Q: The target is a YdhG-like domain-containing protein from Bacteroidota: MNNQVTEYIENAPIEQKEMMKIIRELIHQNVPNLIEEFKWNRPVFKTTKDFAYFQVNKNYLTLGFSMDIDKIIDPKNKLEGTGKTMRHIKLKHTTEIDRTELKTWFLAITNN

The starting nanobody is: EVQLVESGGGLVQAGESLRLSCAASGSLARILGMGWYRQPPGKQREGVAAILIGGKIQYAESVKGRFAISKANAKNTVYLQMNSLRPEDTAVYYCKVLVRRRGYWGQGTQVTVSS

A model of the two together, with the target as the first chain:
């Protein structure tokens, strides 16, 4: 657990704080050898390379992914972004967190 | 290492049904998900339906209630039952299988829905 990441989460608005706690736990449960970093004023998650980040916004949380889009399955078309290696989703409430979907994505993008 | 072959496409009238199948072969250990994408004429490929790890099923909003994804007990084949077809469902439909390290695509099967 990185202290700067914890501080970022604890200082966030209540809904984004709760969402980040849930997702942080999911990442730790499903990604062995996880390293948490704080850079670019945001939490970043990595193994051999960066694969995810948080960005708190006023009314939503951005969950970003550095991924090969061929390694994901997104039947609801939730991922946003136009590049080859970066996608994100925007979350307003904890009820929007699909734990199985995120587990699938984290396993795929971290080669687990 | 993984090959996917789609079948079942064709030309149908609005309101009719089609069933797509996708047979997978090769190194299929550690499948994380199986599903369907489609590419409408002049548009980007978009998700349609998938079976995720643990058997969880997801649908694109535009097909929910009309399409049903399933997987054969004999393994390695995923189906897409497409009911109440509309002209906007016209697309090349692609099977996708997500294995631990790589996604694989089929060659695509054309579905054309006329009014």
């Amino acid at each position: 657990m990185n202290n700067q990441v914890t501080e970022y989460i604890e200082n966030a608005p209540i809904e984004q704080k709760e969402m980040m706690k849930i997702i942080r736990e999911l990442i730790h449960q499903n990604v062995p050898n996880l390293i948490e970093e704080f850079k670019w004023n945001r939490p970043v998650f990595k193994t051999t390379k960066d694969f995810a980040y948080f960005q708190v916004n006023k009314n939503y949380l951005t969950l970003g992914f550095s991924m090969d889009i061929d390694k994901i399955i997104d039947p609801k078309n939730k991922l946003e972004g136009t590049g080859k290696t970066m996608r994100h989703i925007k979350l307003k409430h904890t009820t929007e967190i699909d734990r199985t979907e995120l587990k699938t994505w984290f396993l795929a993008i971290t080669n687990n | 290492e993984v090959q996917l072959v789609e079948s079942g496409g064709g030309l149908v009238q609005a309101g009719e049904s089609l069933r797509l199948s996708c047979a997978a072969s090769g190194s299929l250990a550690r499948i994380l998900g199986m599903g369907w994408y489609r590419q409408p004429p002049g548009k980007q490929r978009e998700g349609v339906a998938a079976i995720l790890i643990g058997g969880k099923i997801q649908y694109a909003e535009s097909v929910k209630g009309r399409f049903a994804i399933s997987k054969a007990n004999a393994k390695n084949t995923v189906y897409l039952q497409m009911n109440s077809l509309r002209p906007e469902d016209t697309a090349v439909y692609y099977c996708k299988v997500l294995v631990r390290r790589r996604g694989y695509w089929g060659q695509g099967t054309q579905v054309t829905v006329s009014s």

A: All structures and outcomes here are computed, not measured.

Q: Numbering sequentially along each chain, the binder's CDR2 residue I53 rests against target K103 and T104. Would I53Q disrupt binding?

A: Yes, predicted binding weakens. Glutamine only grazes target T100 and L107, and binder A60 loses a backbone hydrogen bond to target P75. This helix surface probably prefers a nonpolar partner.

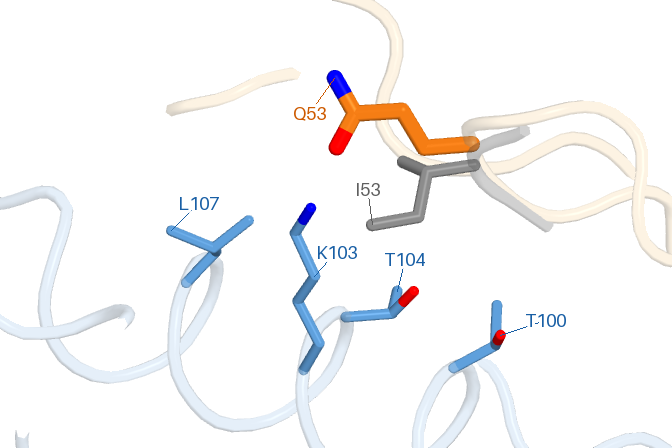
I53Q (old side chain gray, new orange) with target K103 and T104 (blue). The close-ups each come from a single predicted structure, whose polar contacts are dashed; a bond that most other predictions lack is treated as absent in the text.

Q: Binder Q58 contacts target P75 and K76 and hydrogen-bonds to target D98 and E101. Is Q58W tolerated without loss of affinity?

A: No, predicted affinity falls sharply. No reliable binding arrangement emerges, perhaps because tryptophan is too bulky.

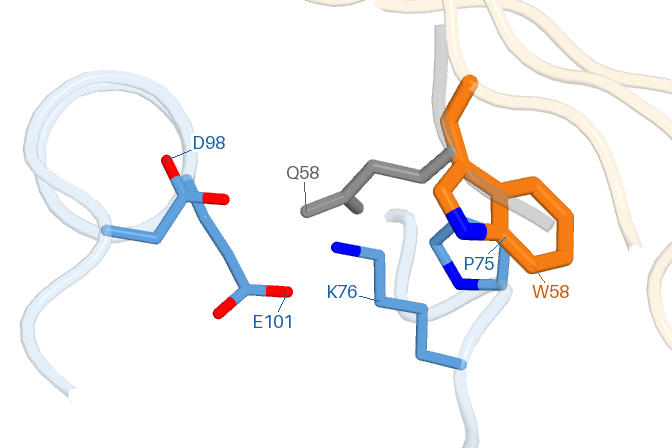
Q58W with target P75, K76, D98 and E101.

Q: CDR3's R101 brushes target K71 and N111. Is the effect of Q58W+R101N positive, negative, or null?

A: Strongly negative for predicted affinity. The complex is again uncertain, so R101N does not rescue the tryptophan.

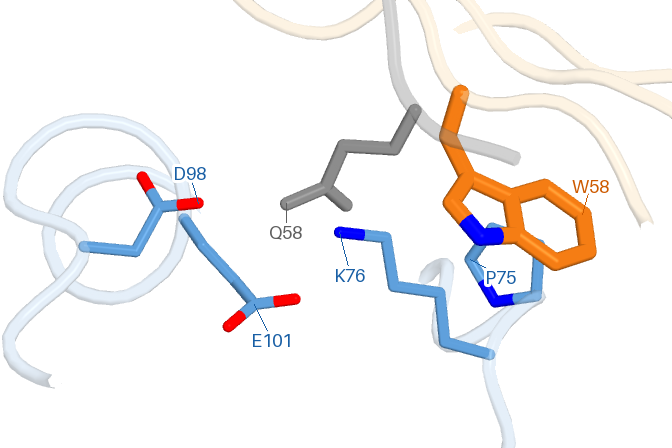
Q58W beside target P75, K76, D98 and E101.

Q: CDR2's A50 sits against target I73 and P75. How does A50I+Q58Y affect recognition?

A: Modelled recognition suffers greatly, leaving no dependable structure. Either larger side chain might crowd the target loop around P75.

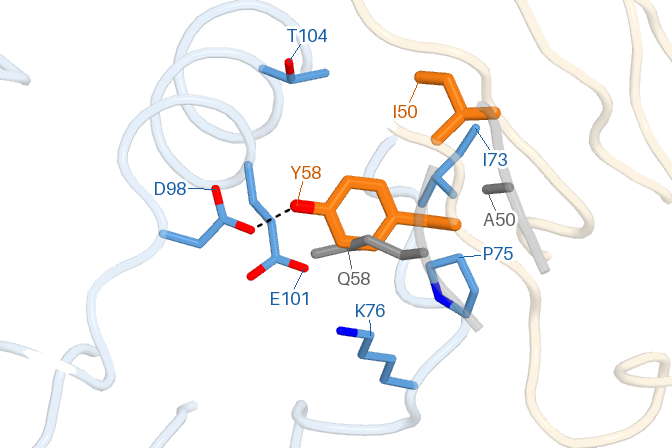
A50I+Q58Y with target I73, P75, K76 and E101.

Q: In CDR3, L98 contacts target K71, I72 and I73, while R100 touches target N111 and N112 and hydrogen-bonds to their backbone. True or false: L98V+R100S would favor binding.

A: True, predicted binding improves, making this the best design so far. Valine keeps only target K71, and serine skims target A108 and N111. These reduced contacts do not explain the gain.

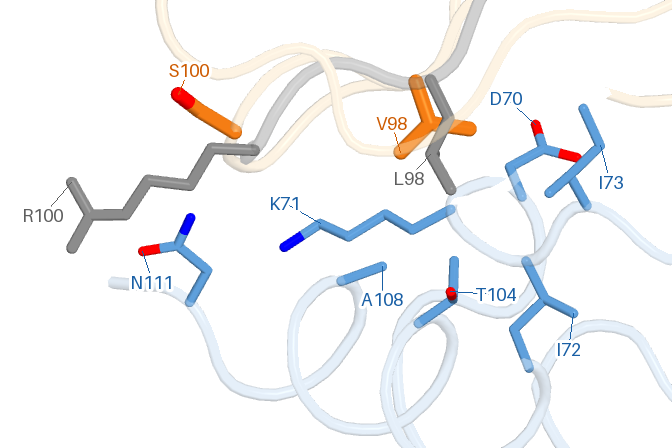
L98V+R100S with target K71, I73, A108 and N111.

Q: CDR2's K56 forms a salt bridge with target D98 and touches target T100. Would K56Y disrupt binding?

A: No, it enhances predicted binding and is kept. Tyrosine lies against both residues and hydrogen-bonds to target D98, while binder L52 shifts from target E101 to T104. The ring probably adds packing while preserving a polar link.

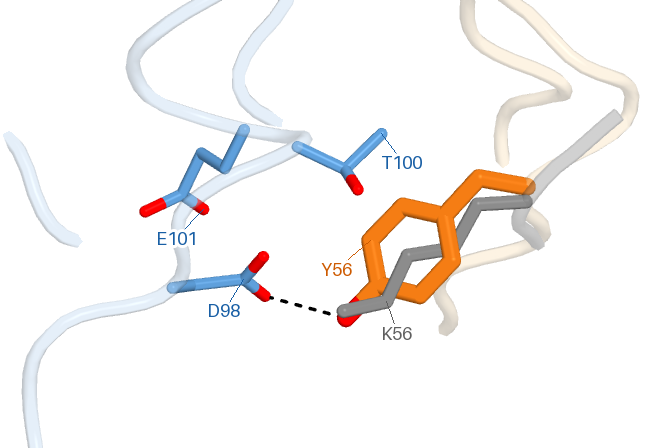
K56Y with target D98, T100 and E101.

Q: CDR1's G33 scarcely reaches target I73. Is G33I tolerated?

A: No, much predicted affinity is lost. Isoleucine contacts target I73 and T104, but binder L32 loses target L107. A side chain here may displace neighbors or strain the loop.

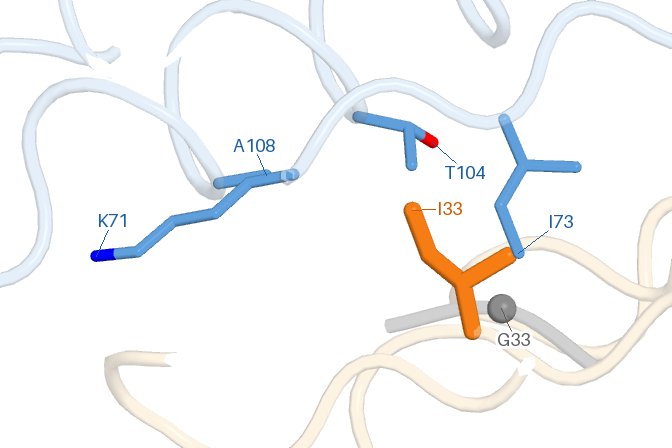
G33I with target I73 and T104.

Q: CDR2's Y59 grazes target P75 and K76. Binder R101 now contacts target N111 and N112, hydrogen-bonding to the former's backbone. Is Y59R+R101K positive, negative, or null?

A: About null for predicted affinity, so it is not kept. Arginine remains peripheral, and lysine retains the positive charge and the contact with target N111, which may suffice.

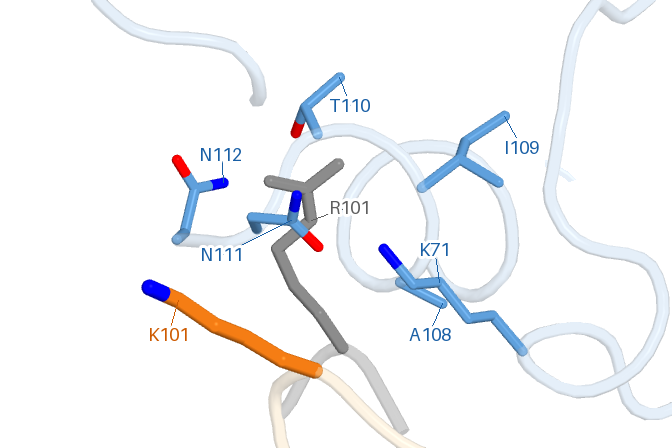
R101K with target K71, N111 and N112.

Q: Returning to binder G33, near target I73, and binder Q58, bonded to target D98 and E101, what does G33N+Q58M do to recognition?

A: Predicted recognition suffers badly. Methionine keeps packing but loses the hydrogen bonds. Asparagine contacts target I73 and T104, and binder L32 again loses target L107. That echoes G33I, though this step cannot separate the mutations.

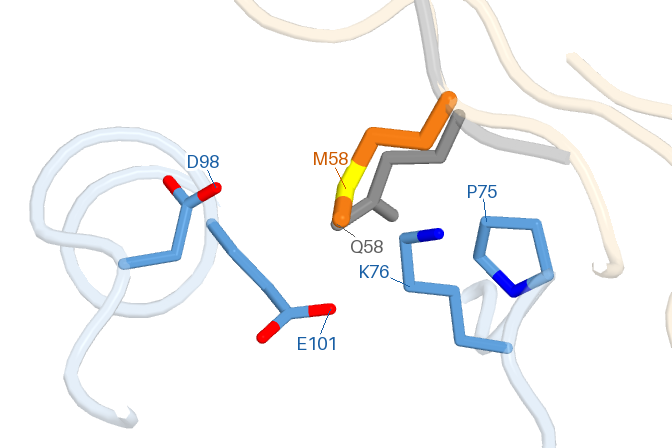
Q58M with target P75, K76, D98 and E101.

Q: CDR2's L52 rests on target T104, and CDR3's G103 now brushes target D70 and K71. True or false: L52P+G103W would favor binding.

A: False; it strongly disfavors predicted binding, and the binder cannot be placed reliably. Proline may distort CDR2, or tryptophan may not fit.

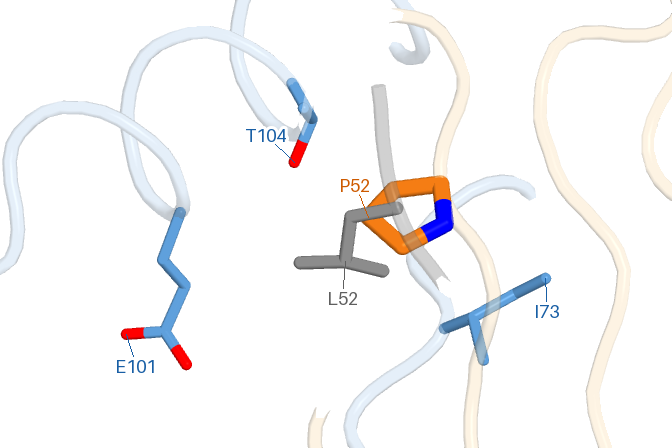
L52P with target I73, E101 and T104.

Q: With binder I53 against target K103 and T104, and binder G103 near target D70 and K71, would I53V+G103A disrupt binding?

A: No, predicted binding looks undisturbed, and the best design so far stands. Valine keeps target T104 and alanine meets target K71. Both mutations are modest, and nearby gains and losses may cancel.

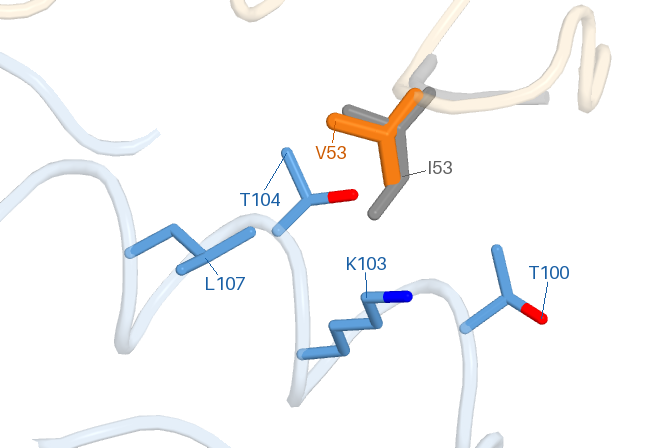
I53V with target K103 and T104.

Q: Is L52Y, at the binder's contact with target T104, tolerated?

A: No, predicted affinity drops. Tyrosine contacts target I73, E101 and T104 and hydrogen-bonds to that isoleucine's backbone, but binder I53 loses target K103 and T104. The ring seems to gain contacts at its neighbor's expense.

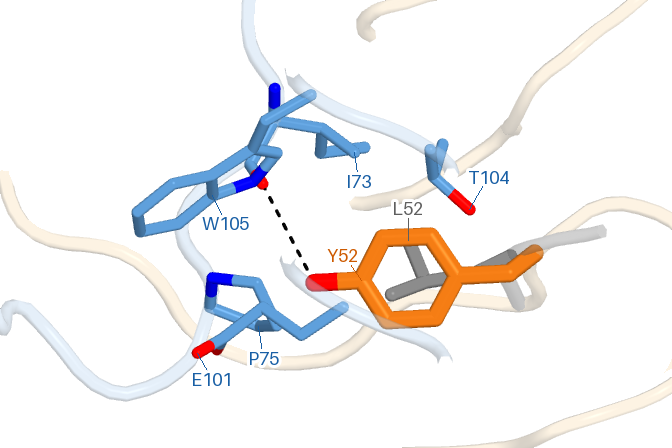
L52Y with target I73, E101 and T104.

Q: L52Y+Y59Q also changes the binder's light contact with target P75 and K76. Is the effect positive, negative, or null?

A: Negative for predicted affinity. Glutamine stays peripheral, while tyrosine makes the same contacts and binder I53 again loses its hold, suggesting the same problem.

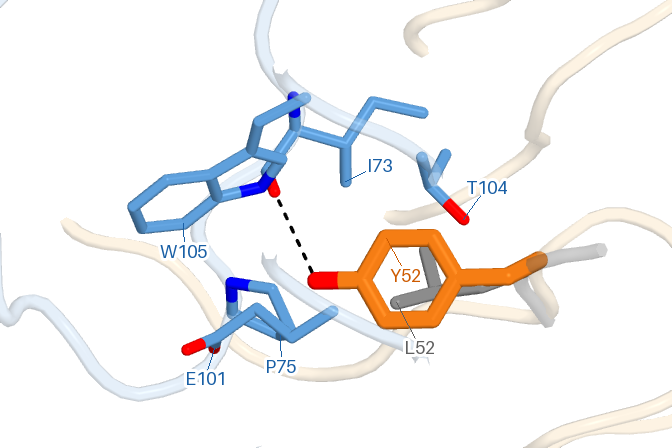
L52Y beside target I73, P75, E101 and T104.

Q: How does A50V, where the binder meets target I73 and P75, affect recognition?

A: Modelled recognition suffers severely, with no trustworthy complex. The space apparently cannot take even two more methyl groups.

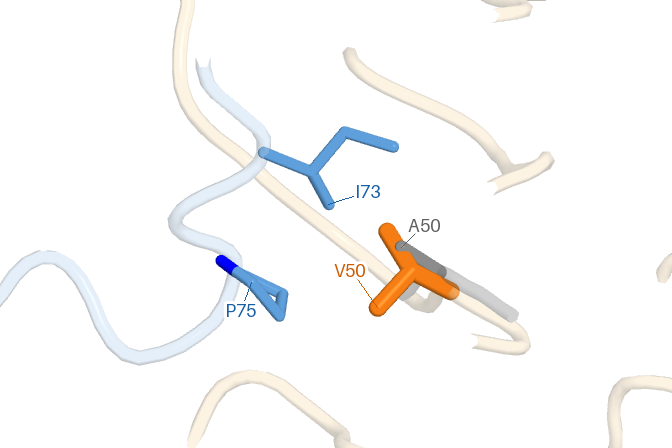
A50V with target I73 and P75.

Q: In CDR3, V99 has no stable target contact and S100 skims target A108 and N111. True or false: V99D+S100P would favor binding.

A: True in the predictions, and both are kept. Proline lies against target N111 and N112, and its backbone hydrogen-bonds to target K71, which aspartate just reaches. Proline may steady the loop and aspartate may attract that lysine, but their contributions are not separated.

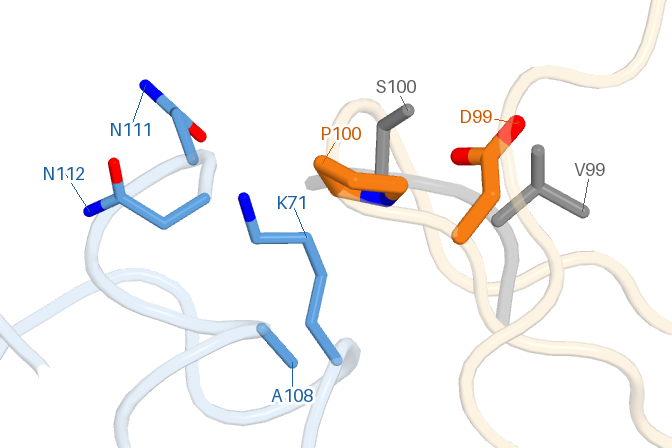
V99D+S100P with target K71, N111 and N112.

Q: Binder Q58 still hydrogen-bonds to target D98 and E101. Would Q58M alone disrupt binding?

A: No, predicted binding is about the same, and glutamine stays. Methionine fits against target P75, K76 and E101, so a slender shape may matter more than those bonds. This points to G33N as the likelier cause of the earlier loss.

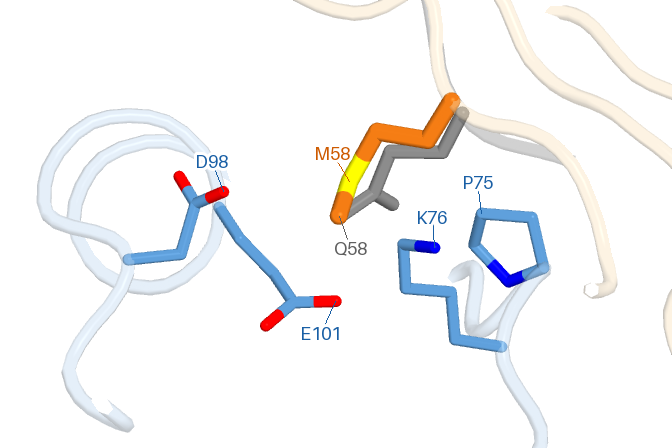
Q58M beside target P75, K76, D98 and E101.

Q: CDR3's K96 hydrogen-bonds to the backbone of target D70 and I72. Is K96P tolerated?

A: No, predicted affinity falls steeply. Proline only grazes target I73, and binder W105 loses its hydrogen bond to target D70. Proline cannot donate lysine's bonds and may also distort the base of CDR3.

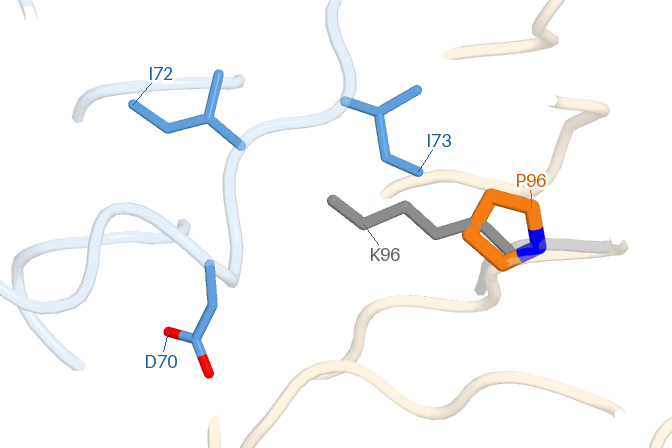
K96P with target D70, I72 and I73.

Q: Which design is best overall?

A: The one carrying K56Y+L98V+V99D+R100P relative to the start. It has a confidently modelled interface and is predicted to bind far better: EVQLVESGGGLVQAGESLRLSCAASGSLARILGMGWYRQPPGKQREGVAAILIGGYIQYAESVKGRFAISKANAKNTVYLQMNSLRPEDTAVYYCKVVDPRRGYWGQGTQVTVSS

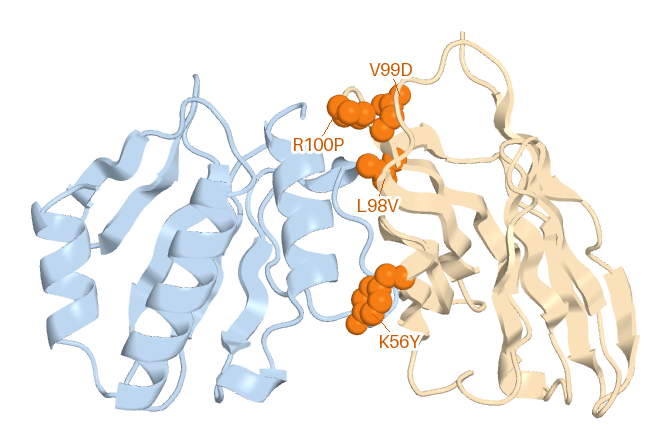
The final complex, target pale blue and binder pale orange, with side chains that differ from the start as orange spheres.

Q: What does this target want from a binder?

A: In CDR2, the predictions favor tyrosine at 56 against target D98 and T100, medium aliphatic side chains at 52 and 53 against the helix bearing target T104, and slender glutamine or methionine at 58. In CDR3, they favor lysine at 96 bonding to the target backbone, with valine, aspartate and proline at 98 to 100, although those three are supported only by paired mutations. Binder L32 and the hydrogen bonds from framework Y37, G47 and W105 also support the modelled interface, but are never varied.

The predictions favor keeping binder G33 and A50 small, and avoiding large rings at 52 and 58, glutamine at 53 and proline at 96. Extra contacts are not expected to help when neighboring residues lose their grip.